# Side-chain replacements in an antibody Fv against a weevil lipocalin-family protein

A site that mixes exposed nonpolar side chains with backbone polar groups and charged residues poses a chemical problem: a binder must cover the greasy surface without leaving buried polar groups unpaired. Here the site belongs to a lipocalin/cytosolic fatty-acid binding domain-containing protein from Curculionidae, and the binder is an antibody Fv. Every verdict on binding, like every structure, comes from a computed interface rather than a measurement.

Target sequence: MSKLVGKYTHVRSENLDEYFKAVGVPYIPRKMMCASNPTIDISKSDDGKWTINTSTLFRTSTYTFNLGEEYEENMPGVVIKCTANLSDDKLIIECVSPDNSKVLRVYETTDDGMTITYKHEASGKEAVRHFKRTE

Starting Fv: VH: EVQLVQSGAEVKKPGSSVKVSCKASGGTFSEFTFSWVRQAPGQGLEWMGVIIPIYGSTNYAQKFQGRVTITADESTSTAYMELSSLRSEDTAVYYCARTLNDDDKDEDIDYWGQGTLVTVSS VL: NFMLTQPHSVSESPGKTVTISCTRSSGDIFFAGVQWYQQRPGSAPTTVIYDGIMRPSGVPDRFSGSIDSSSNSASLTISGLKTEDEADYYCQSRRFFSRFSVFGGGTKLTVL

Here is the predicted structure of the unmutated complex.
Amino acid sequence: MSKLVGKYTHVRSENLDEYFKAVGVPYIPRKMMCASNPTIDISKSDDGKWTINTSTLFRTSTYTFNLGEEYEENMPGVVIKCTANLSDDKLIIECVSPDNSKVLRVYETTDDGMTITYKHEASGKEAVRHFKRTE
Amino acid sequence: EVQLVQSGAEVKKPGSSVKVSCKASGGTFSEFTFSWVRQAPGQGLEWMGVIIPIYGSTNYAQKFQGRVTITADESTSTAYMELSSLRSEDTAVYYCARTLNDDDKDEDIDYWGQGTLVTVSS
Amino acid sequence: NFMLTQPHSVSESPGKTVTISCTRSSGDIFFAGVQWYQQRPGSAPTTVIYDGIMRPSGVPDRFSGSIDSSSNSASLTISGLKTEDEADYYCQSRRFFSRFSVFGGGTKLTVL
């Protein structure tokens, strides 16, 4: 069972506003996303499927996927195509919008929780959300 | 405050190229996003492409892919748009527009240059 | 790929209120963002609304923007119409994760 499986609550973020600005998120949605404090539930089924549930005060999203297989995420404003893979105990999700813009989310365990690193390919901008494990 | 001053009008022959400049003042050049938009006589606004100078990244409308090149020069605070293989249909006013990238609530405002008339005629 | 649809023209009398619509064919218009530009004859466009509802410094508060998520549309509302408001108005929106932009076809406002 991957060390990433578990439940997490948001602790702090770094450079999130700069990241979303570089991605092109408009001012109002950007400030809303930066102020959110998501909870994350990562699970893995017996058949090897991963499920990531992300909850905020305004929204819950759930995505179930197989590693190496393309799946869709329904983000506000766009449906994007994503592929998740494991590398060096990190879960790496690469998402590609219809105009070929690429973003990555990298899930990595820490001593008491997890980080999510966000990377925007075109700008080179990165951000981090820090989480503590609650289960 | 923010000003965008474009190069002067040009008359070009079909098959040639034009390079329009857009000099920016006010703010920090590396924080700008520059878009190019054209308007043929009596027509609406048509987006051509964009550059984000700090990243060197560009994106072009499919219609102009292969004919347009957008560049930026931080040392002169100037963005450029070059359109090649000109045709009579390329006769238009070419505008540069810029988004200010800071945390002020005005950050998504596009500021527009005065426009540059490019006339393509035989 | 998406389109932005605007009425071709609208007209109204001085002192009255006009609303210009902008409908996005696909993708959530609120999260993609919407800008509104005013272009007076012979002049460059100027920004009157950004991010759907925000008004730049110097734009009169009689200009307002709104978003209707149910119809996936934005609106520019101009109250207390003045003859100087006679212009072409364009909406613009972007693809998410991109600066790729699309303009609406424009709306000619006549103040009579």

Binder residues are prefixed HC (heavy chain) or LC (light chain), and unprefixed residues are the target's. Numbering runs sequentially along each chain, not by an antibody scheme.

In the starting model, the first two LC loops gather around Ile28 and Pro29, while the third reaches Met75, Val78 and Asp99. The HC touches Lys21 and Ser123.

## 1. HC D103P/LC F96V

When HC D103P/LC F96V is applied, binding is predicted to strengthen. In CDR-H3, HC Asp103 forms a salt bridge with Lys21 but lies near the like-charged Asp17; proline gives up both interactions and only grazes Glu18 and Lys21. In CDR-L3, LC Phe96 rests on Met75 and Val78, whereas valine touches that region lightly. Nearby, LC Arg95 gains contact with Val78 and Pro98, and LC Arg24 hydrogen-bonds to the Gly77 backbone.

Relief of repulsion or of crowding could be responsible, but the two replacements are not separated. Both are carried forward.

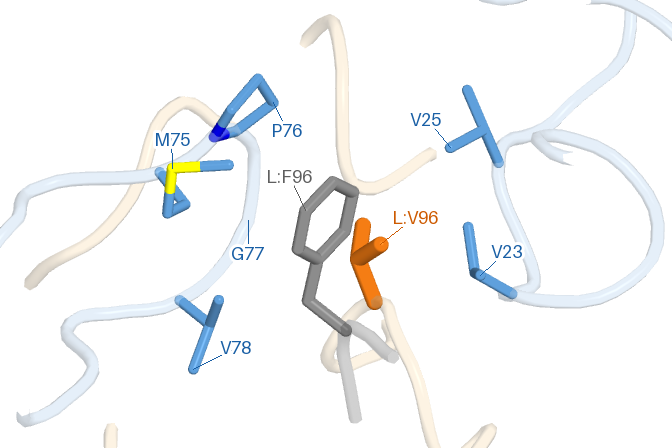
LC F96V near Met75, Gly77 and Val78, with the old side chain gray, the new one orange and target residues blue. Each close-up shows one of several predicted models, with close polar atoms joined by dashes; a bond that most other predictions lack is treated as absent in the text.

## 2. LC S98Y

The predicted grip of the LC S98Y variant loosens sharply relative to the best design so far. LC Ser98 in CDR-L3 lies against Asp99, and with tyrosine the binder cannot be placed reliably. A phenol ring may be too bulky so close to the target loop. Serine stays.

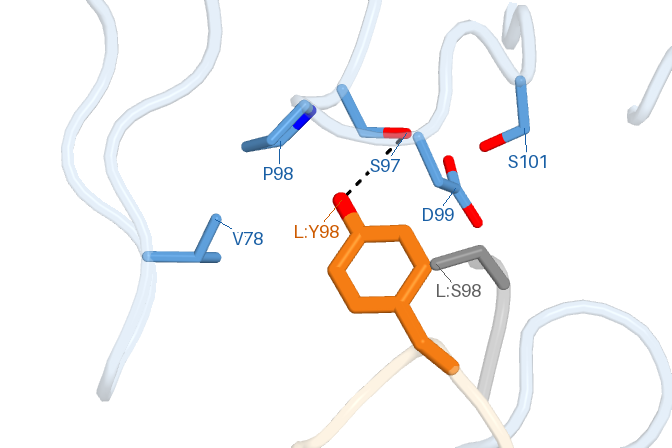
LC S98Y beside target Ser97, Pro98 and Asp99.

## 3. LC F30H/A32L

The binder bearing LC F30H/A32L is predicted to engage the target far less tightly than the best design so far. In CDR-L1, LC Phe30 covers Ile28, Pro29 and Met32, while LC Ala32 brushes Pro26 and Gly77. The variant has no dependable bound structure. Polar histidine may suit the nonpolar patch poorly, leucine may crowd the interface, or both. Neither is kept.

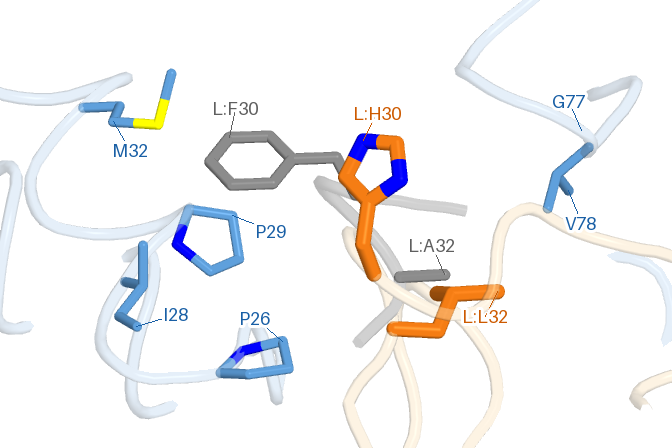
LC F30H/A32L with target Pro26, Ile28, Pro29, Met32 and Gly77.

## 4. LC G52Q

With LC G52Q, the binder is expected to rank alongside the best design so far. LC Gly52 in CDR-L2 has no persistent target contact, whereas glutamine reaches Ile28. The binder shifts, however: LC Asp51 gains Tyr27 and LC Phe97 gains Val25, but LC Met54 leaves Ile28, LC Phe31 leaves Met33, and HC Asp104 approaches the like-charged Glu18. Gains and losses plausibly cancel, and glycine is retained.

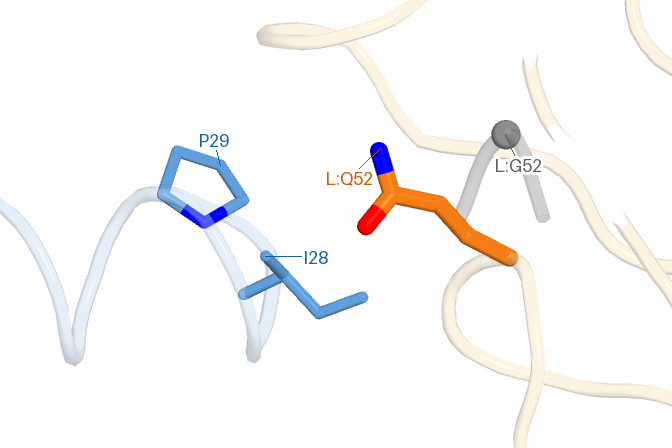
LC G52Q next to target Ile28 and Pro29.

## 5. LC D51M

LC D51M counts as a loss for predicted binding. LC Asp51 in CDR-L2 sits against Ile28 and hydrogen-bonds to its backbone. Methionine is a poor hydrogen-bond partner, so the position probably needs a polar group despite its hydrophobic neighbor, although the variant's geometry is too uncertain to confirm this. The replacement is dropped.

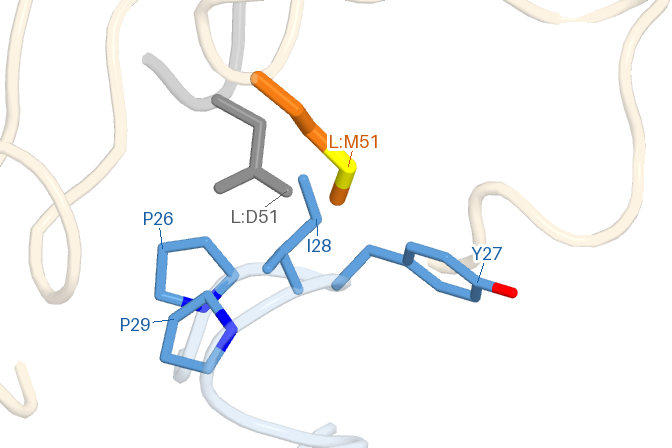
LC D51M alongside target Pro26, Tyr27, Ile28 and Pro29.

## 6. LC F31W

Once LC F31W is introduced, the modelled association with the target strengthens. LC Phe31 in CDR-L1 spans Pro29, Met33 and Pro76; tryptophan keeps these contacts and adds Met32. The larger indole appears to cover more of the nonpolar surface between helix and loop, where flexible methionines can mold around a flat ring.

Elsewhere, LC Asp28 meets Pro76, and LC Asp51 and LC Met54 meet Tyr27, while the contacts that LC Arg24 and LC Arg95 gained in round 1 disappear. This variant becomes the best design so far.

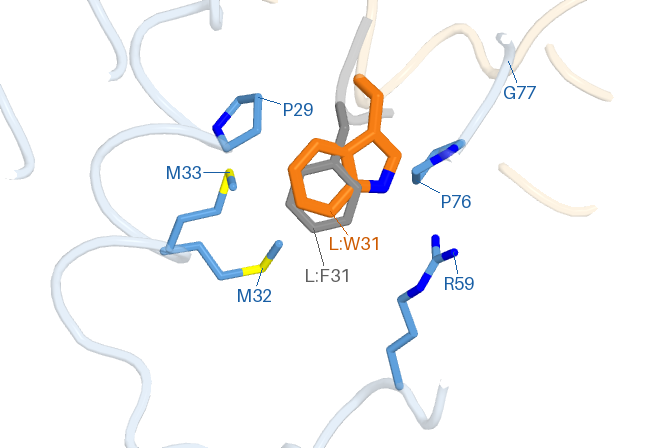
LC F31W among target Pro29, Met32, Met33 and Pro76.

## 7. LC A32G

The computed grip of the LC A32G variant neither tightens nor loosens appreciably. Alanine and glycine both just skim Pro26, suggesting that the methyl group contributes little. A salt bridge from HC Asp106 to Lys31 is lost without evident cost. Alanine remains.

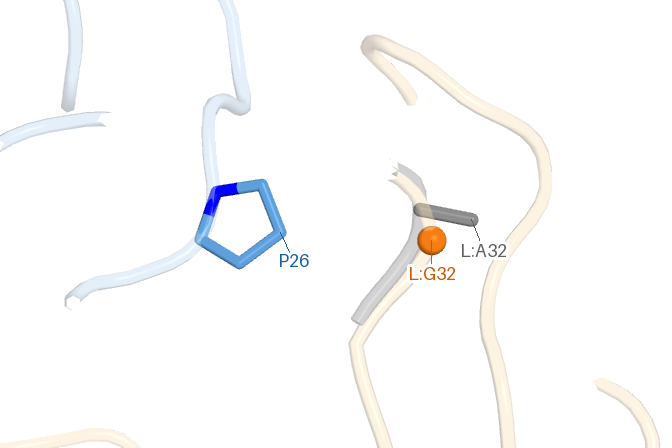
LC A32G beside target Pro26.

## 8. HC Y55W/LC V96G

The binder carrying HC Y55W/LC V96G is expected to hold the target less tightly than the best design so far. In CDR-H2, HC Tyr55 lies on Ala22 and Ser123; tryptophan lies on His120, Ala122 and Ser123 and hydrogen-bonds to the Ala122 backbone. LC Val96, by now seated on Gly77 and Val78, becomes a glycine that only brushes Ser97 and Asp99, and LC Asp28 loses Pro76. Lost packing and a floppier CDR-L3 may outweigh the new HC contacts, but neither replacement is tested alone. Both are discarded.

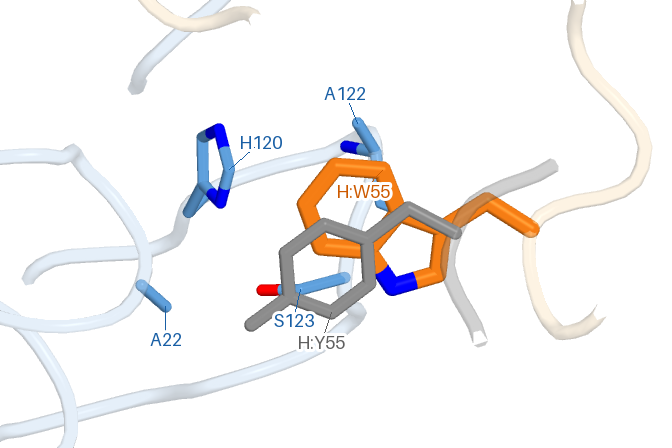
HC Y55W with target Ala22, His120, Ala122 and Ser123.

## 9. LC A32L/I53N/R94V

With LC A32L/I53N/R94V, predicted binding falls far below that of the best design so far. Beforehand, LC Ile53 makes nonpolar contact with Ile28, and LC Ala32 and LC Arg94 lightly touch Pro26. No reliable complex emerges afterward. LC A32L also accompanies the large loss in round 3, which hints at limited room near Pro26, but the polar asparagine or the missing arginine could matter as much. None is adopted.

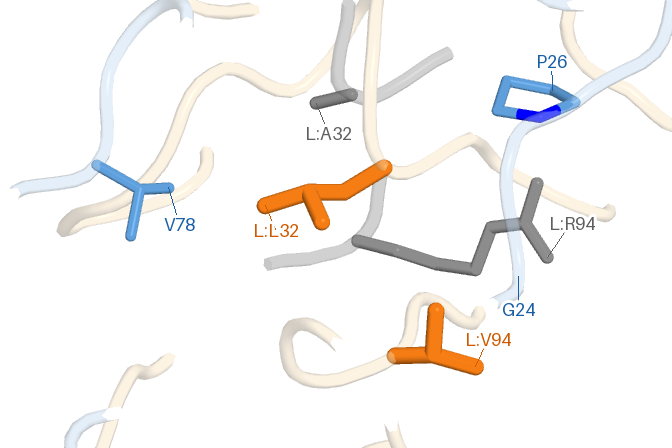
LC A32L/R94V near target Gly24, Pro26 and Val78.

## 10. LC F30K

LC F30K is a setback for modelled binding. Lysine keeps the phenylalanine's contact with Ile28 but loses Pro29 and Met32, while HC Tyr55 trades Ser123 for a hydrogen bond to His120. A slender, charged side chain probably covers this patch less well than a nonpolar ring, a reading consistent with the histidine variant in round 3. Phenylalanine is retained.

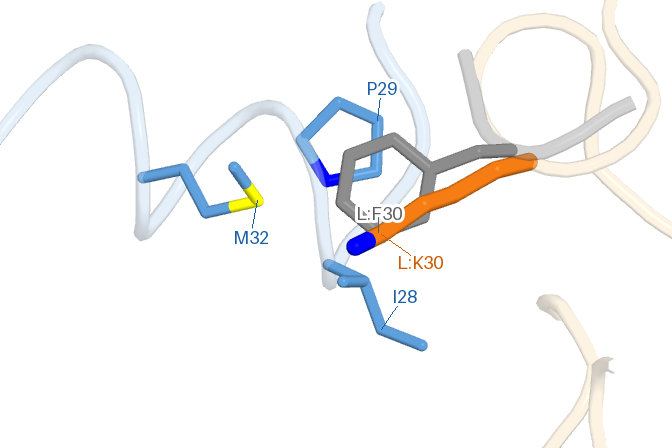
LC F30K facing target Ile28, Pro29 and Met32.

## 11. LC F100I/S101K

When LC F100I/S101K is applied, binding is expected to weaken. Neither original CDR-L3 residue contacts the target consistently; the new isoleucine just reaches Asp99, and the lysine finds no stable partner. The contacts do not explain the loss, though an effect on loop shape is possible. The pair is set aside.

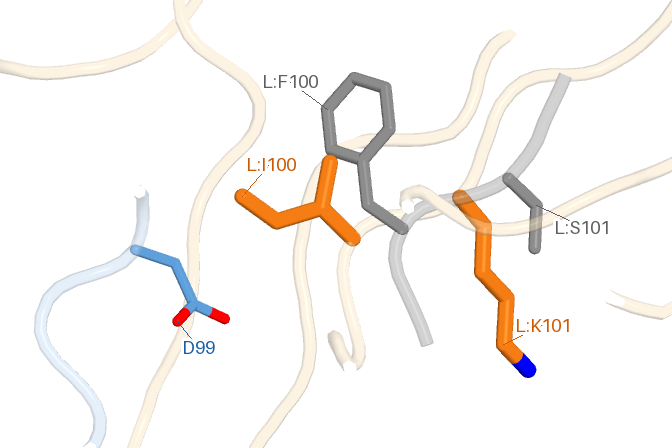
LC F100I/S101K with target Asp99.

## 12. HC D108Y/LC V96K

The predicted hold of the HC D108Y/LC V96K variant loosens greatly. HC Asp108 in CDR-H3 has only glancing contact with Tyr27 and Arg30, and LC Val96 rests on Gly77 and Val78. The variant's placement is unresolved. Lysine may bring an unpaired charge against a nonpolar surface, and tyrosine removes a potentially useful negative charge near Arg30. Either could contribute, and neither is kept.

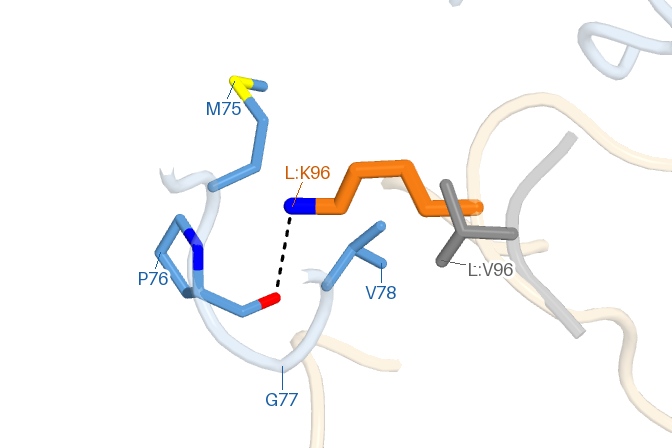
LC V96K beside target Met75, Pro76, Gly77 and Val78.

## 13. HC D108L/LC V96F

The binder bearing HC D108L/LC V96F is computed to engage the target much less tightly than the best design so far. The restored LC Phe96 contacts Val25, Pro26, Met75 and Val78, but HC Leu108 has no lasting contact. CDR-H3 also changes partners: HC Asp106 loses Tyr27 and its salt bridge to Lys31, while HC Asp104 gains Tyr27 and the HC Pro103 backbone bonds to Arg30.

Broader contact at one position thus does not ensure a better prediction. Since rounds 12 and 13 both remove HC Asp108, the loss cannot be assigned to LC position 96 alone. Both replacements are dropped.

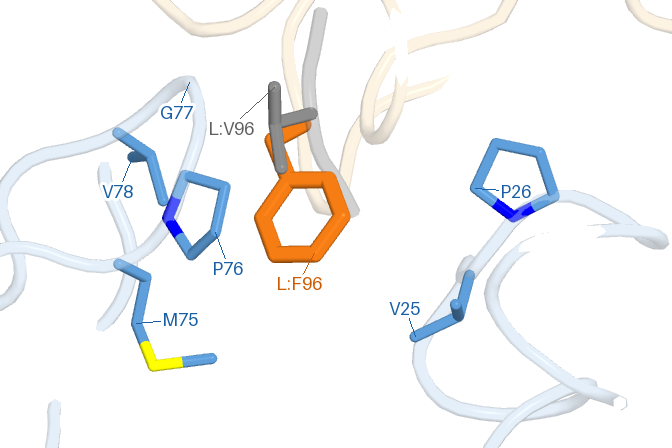
LC V96F among target Val25, Pro26, Met75 and Val78.

## 14. LC R95L

With LC R95L, the binder is predicted to rank below the best design so far. At this stage neither arginine nor leucine at this CDR-L3 position touches the target steadily, so direct contacts offer no explanation. Arginine stays.

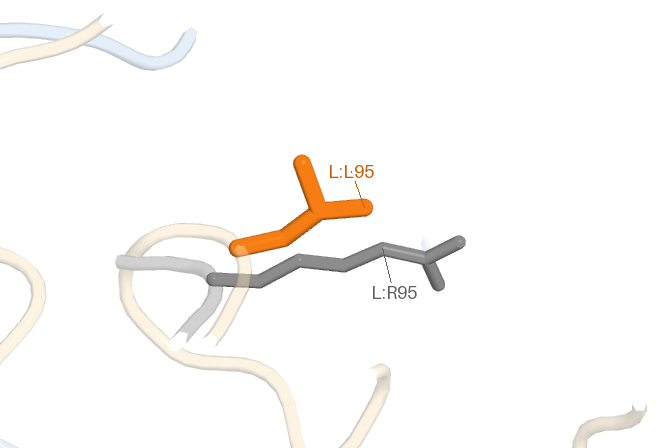
LC R95L, with no target residue near enough to be drawn.

## 15. LC G27K/D51E/R94K

LC G27K/D51E/R94K is a gain for predicted binding. LC Asp51 contacts Tyr27 and Ile28 and hydrogen-bonds to both backbones. The longer glutamate keeps the Tyr27 backbone bond, lies against Pro26 and Tyr27, and forms a salt bridge with Arg30. Neither lysine holds a steady contact, where LC Gly27 had grazed Gly77 and LC Arg94 had grazed Pro26.

The binder also repositions. HC Ile54 meets Ala122, HC Tyr55 leaves Ser123 and gains Asp99 and Asn100, and HC Asp106 loses both its Tyr27 contact and its proximity to the like-charged Asp17. The salt bridge is a plausible contributor, and fits the loss with uncharged methionine in round 5, but its effect is not isolated. All three replacements are kept.

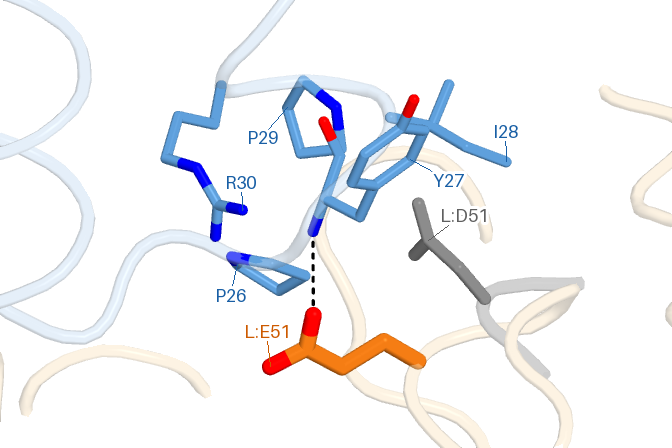
LC D51E with target Pro26, Tyr27, Ile28 and Arg30.

## The resulting design and the target's preferences

The best design overall is that of round 15, carrying HC D103P and LC G27K/F31W/D51E/R94K/F96V. It is predicted to bind far better than the starting Fv, with moderate confidence in the modelled interface.

Final Fv: VH: EVQLVQSGAEVKKPGSSVKVSCKASGGTFSEFTFSWVRQAPGQGLEWMGVIIPIYGSTNYAQKFQGRVTITADESTSTAYMELSSLRSEDTAVYYCARTLNDPDKDEDIDYWGQGTLVTVSS VL: NFMLTQPHSVSESPGKTVTISCTRSSKDIFWAGVQWYQQRPGSAPTTVIYEGIMRPSGVPDRFSGSIDSSSNSASLTISGLKTEDEADYYCQSKRVFSRFSVFGGGTKLTVL

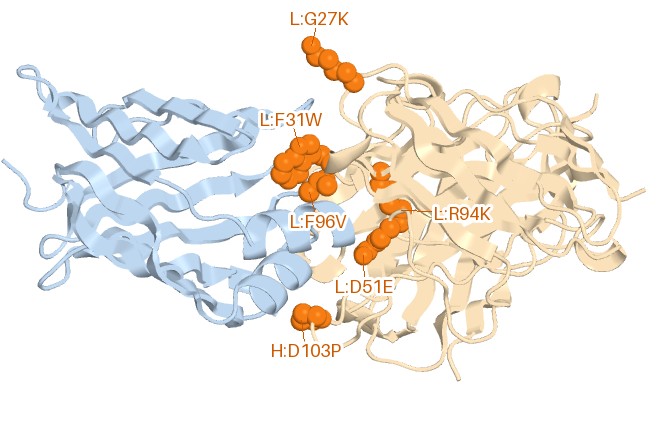
The final complex, with the target pale blue, the binder pale orange and side chains that differ from the start as orange spheres.

The predictions favor aromatic cover for the nonpolar patch of Ile28, Pro29, Met32, Met33 and Pro76, supplied by LC Phe30 and LC Trp31. They also favor a carboxylate at LC position 51, able to bond to the target backbone and, as glutamate, to reach Arg30. In CDR-L3 they prefer small LC Ser98 to tyrosine and, less certainly, a compact nonpolar residue such as LC Val96.

The final model also places LC Phe97 on Val23 and Met75, LC Ile53 on Tyr27 and Ile28, and HC Tyr55 against Asn100 and His120. Salt bridges join LC Arg99 to Asp99 and HC Asp104 to Lys125. The individual value of these contacts is untested.

The predictions argue against lysine at LC position 30, loss of the acid at LC position 51 and a bulky ring at LC position 98. Leucine at LC position 32 and removal of HC Asp108 are suspect, though seen only in combination. CDR-L3 residues with little target contact also deserve caution, since replacing them can still weaken predicted binding.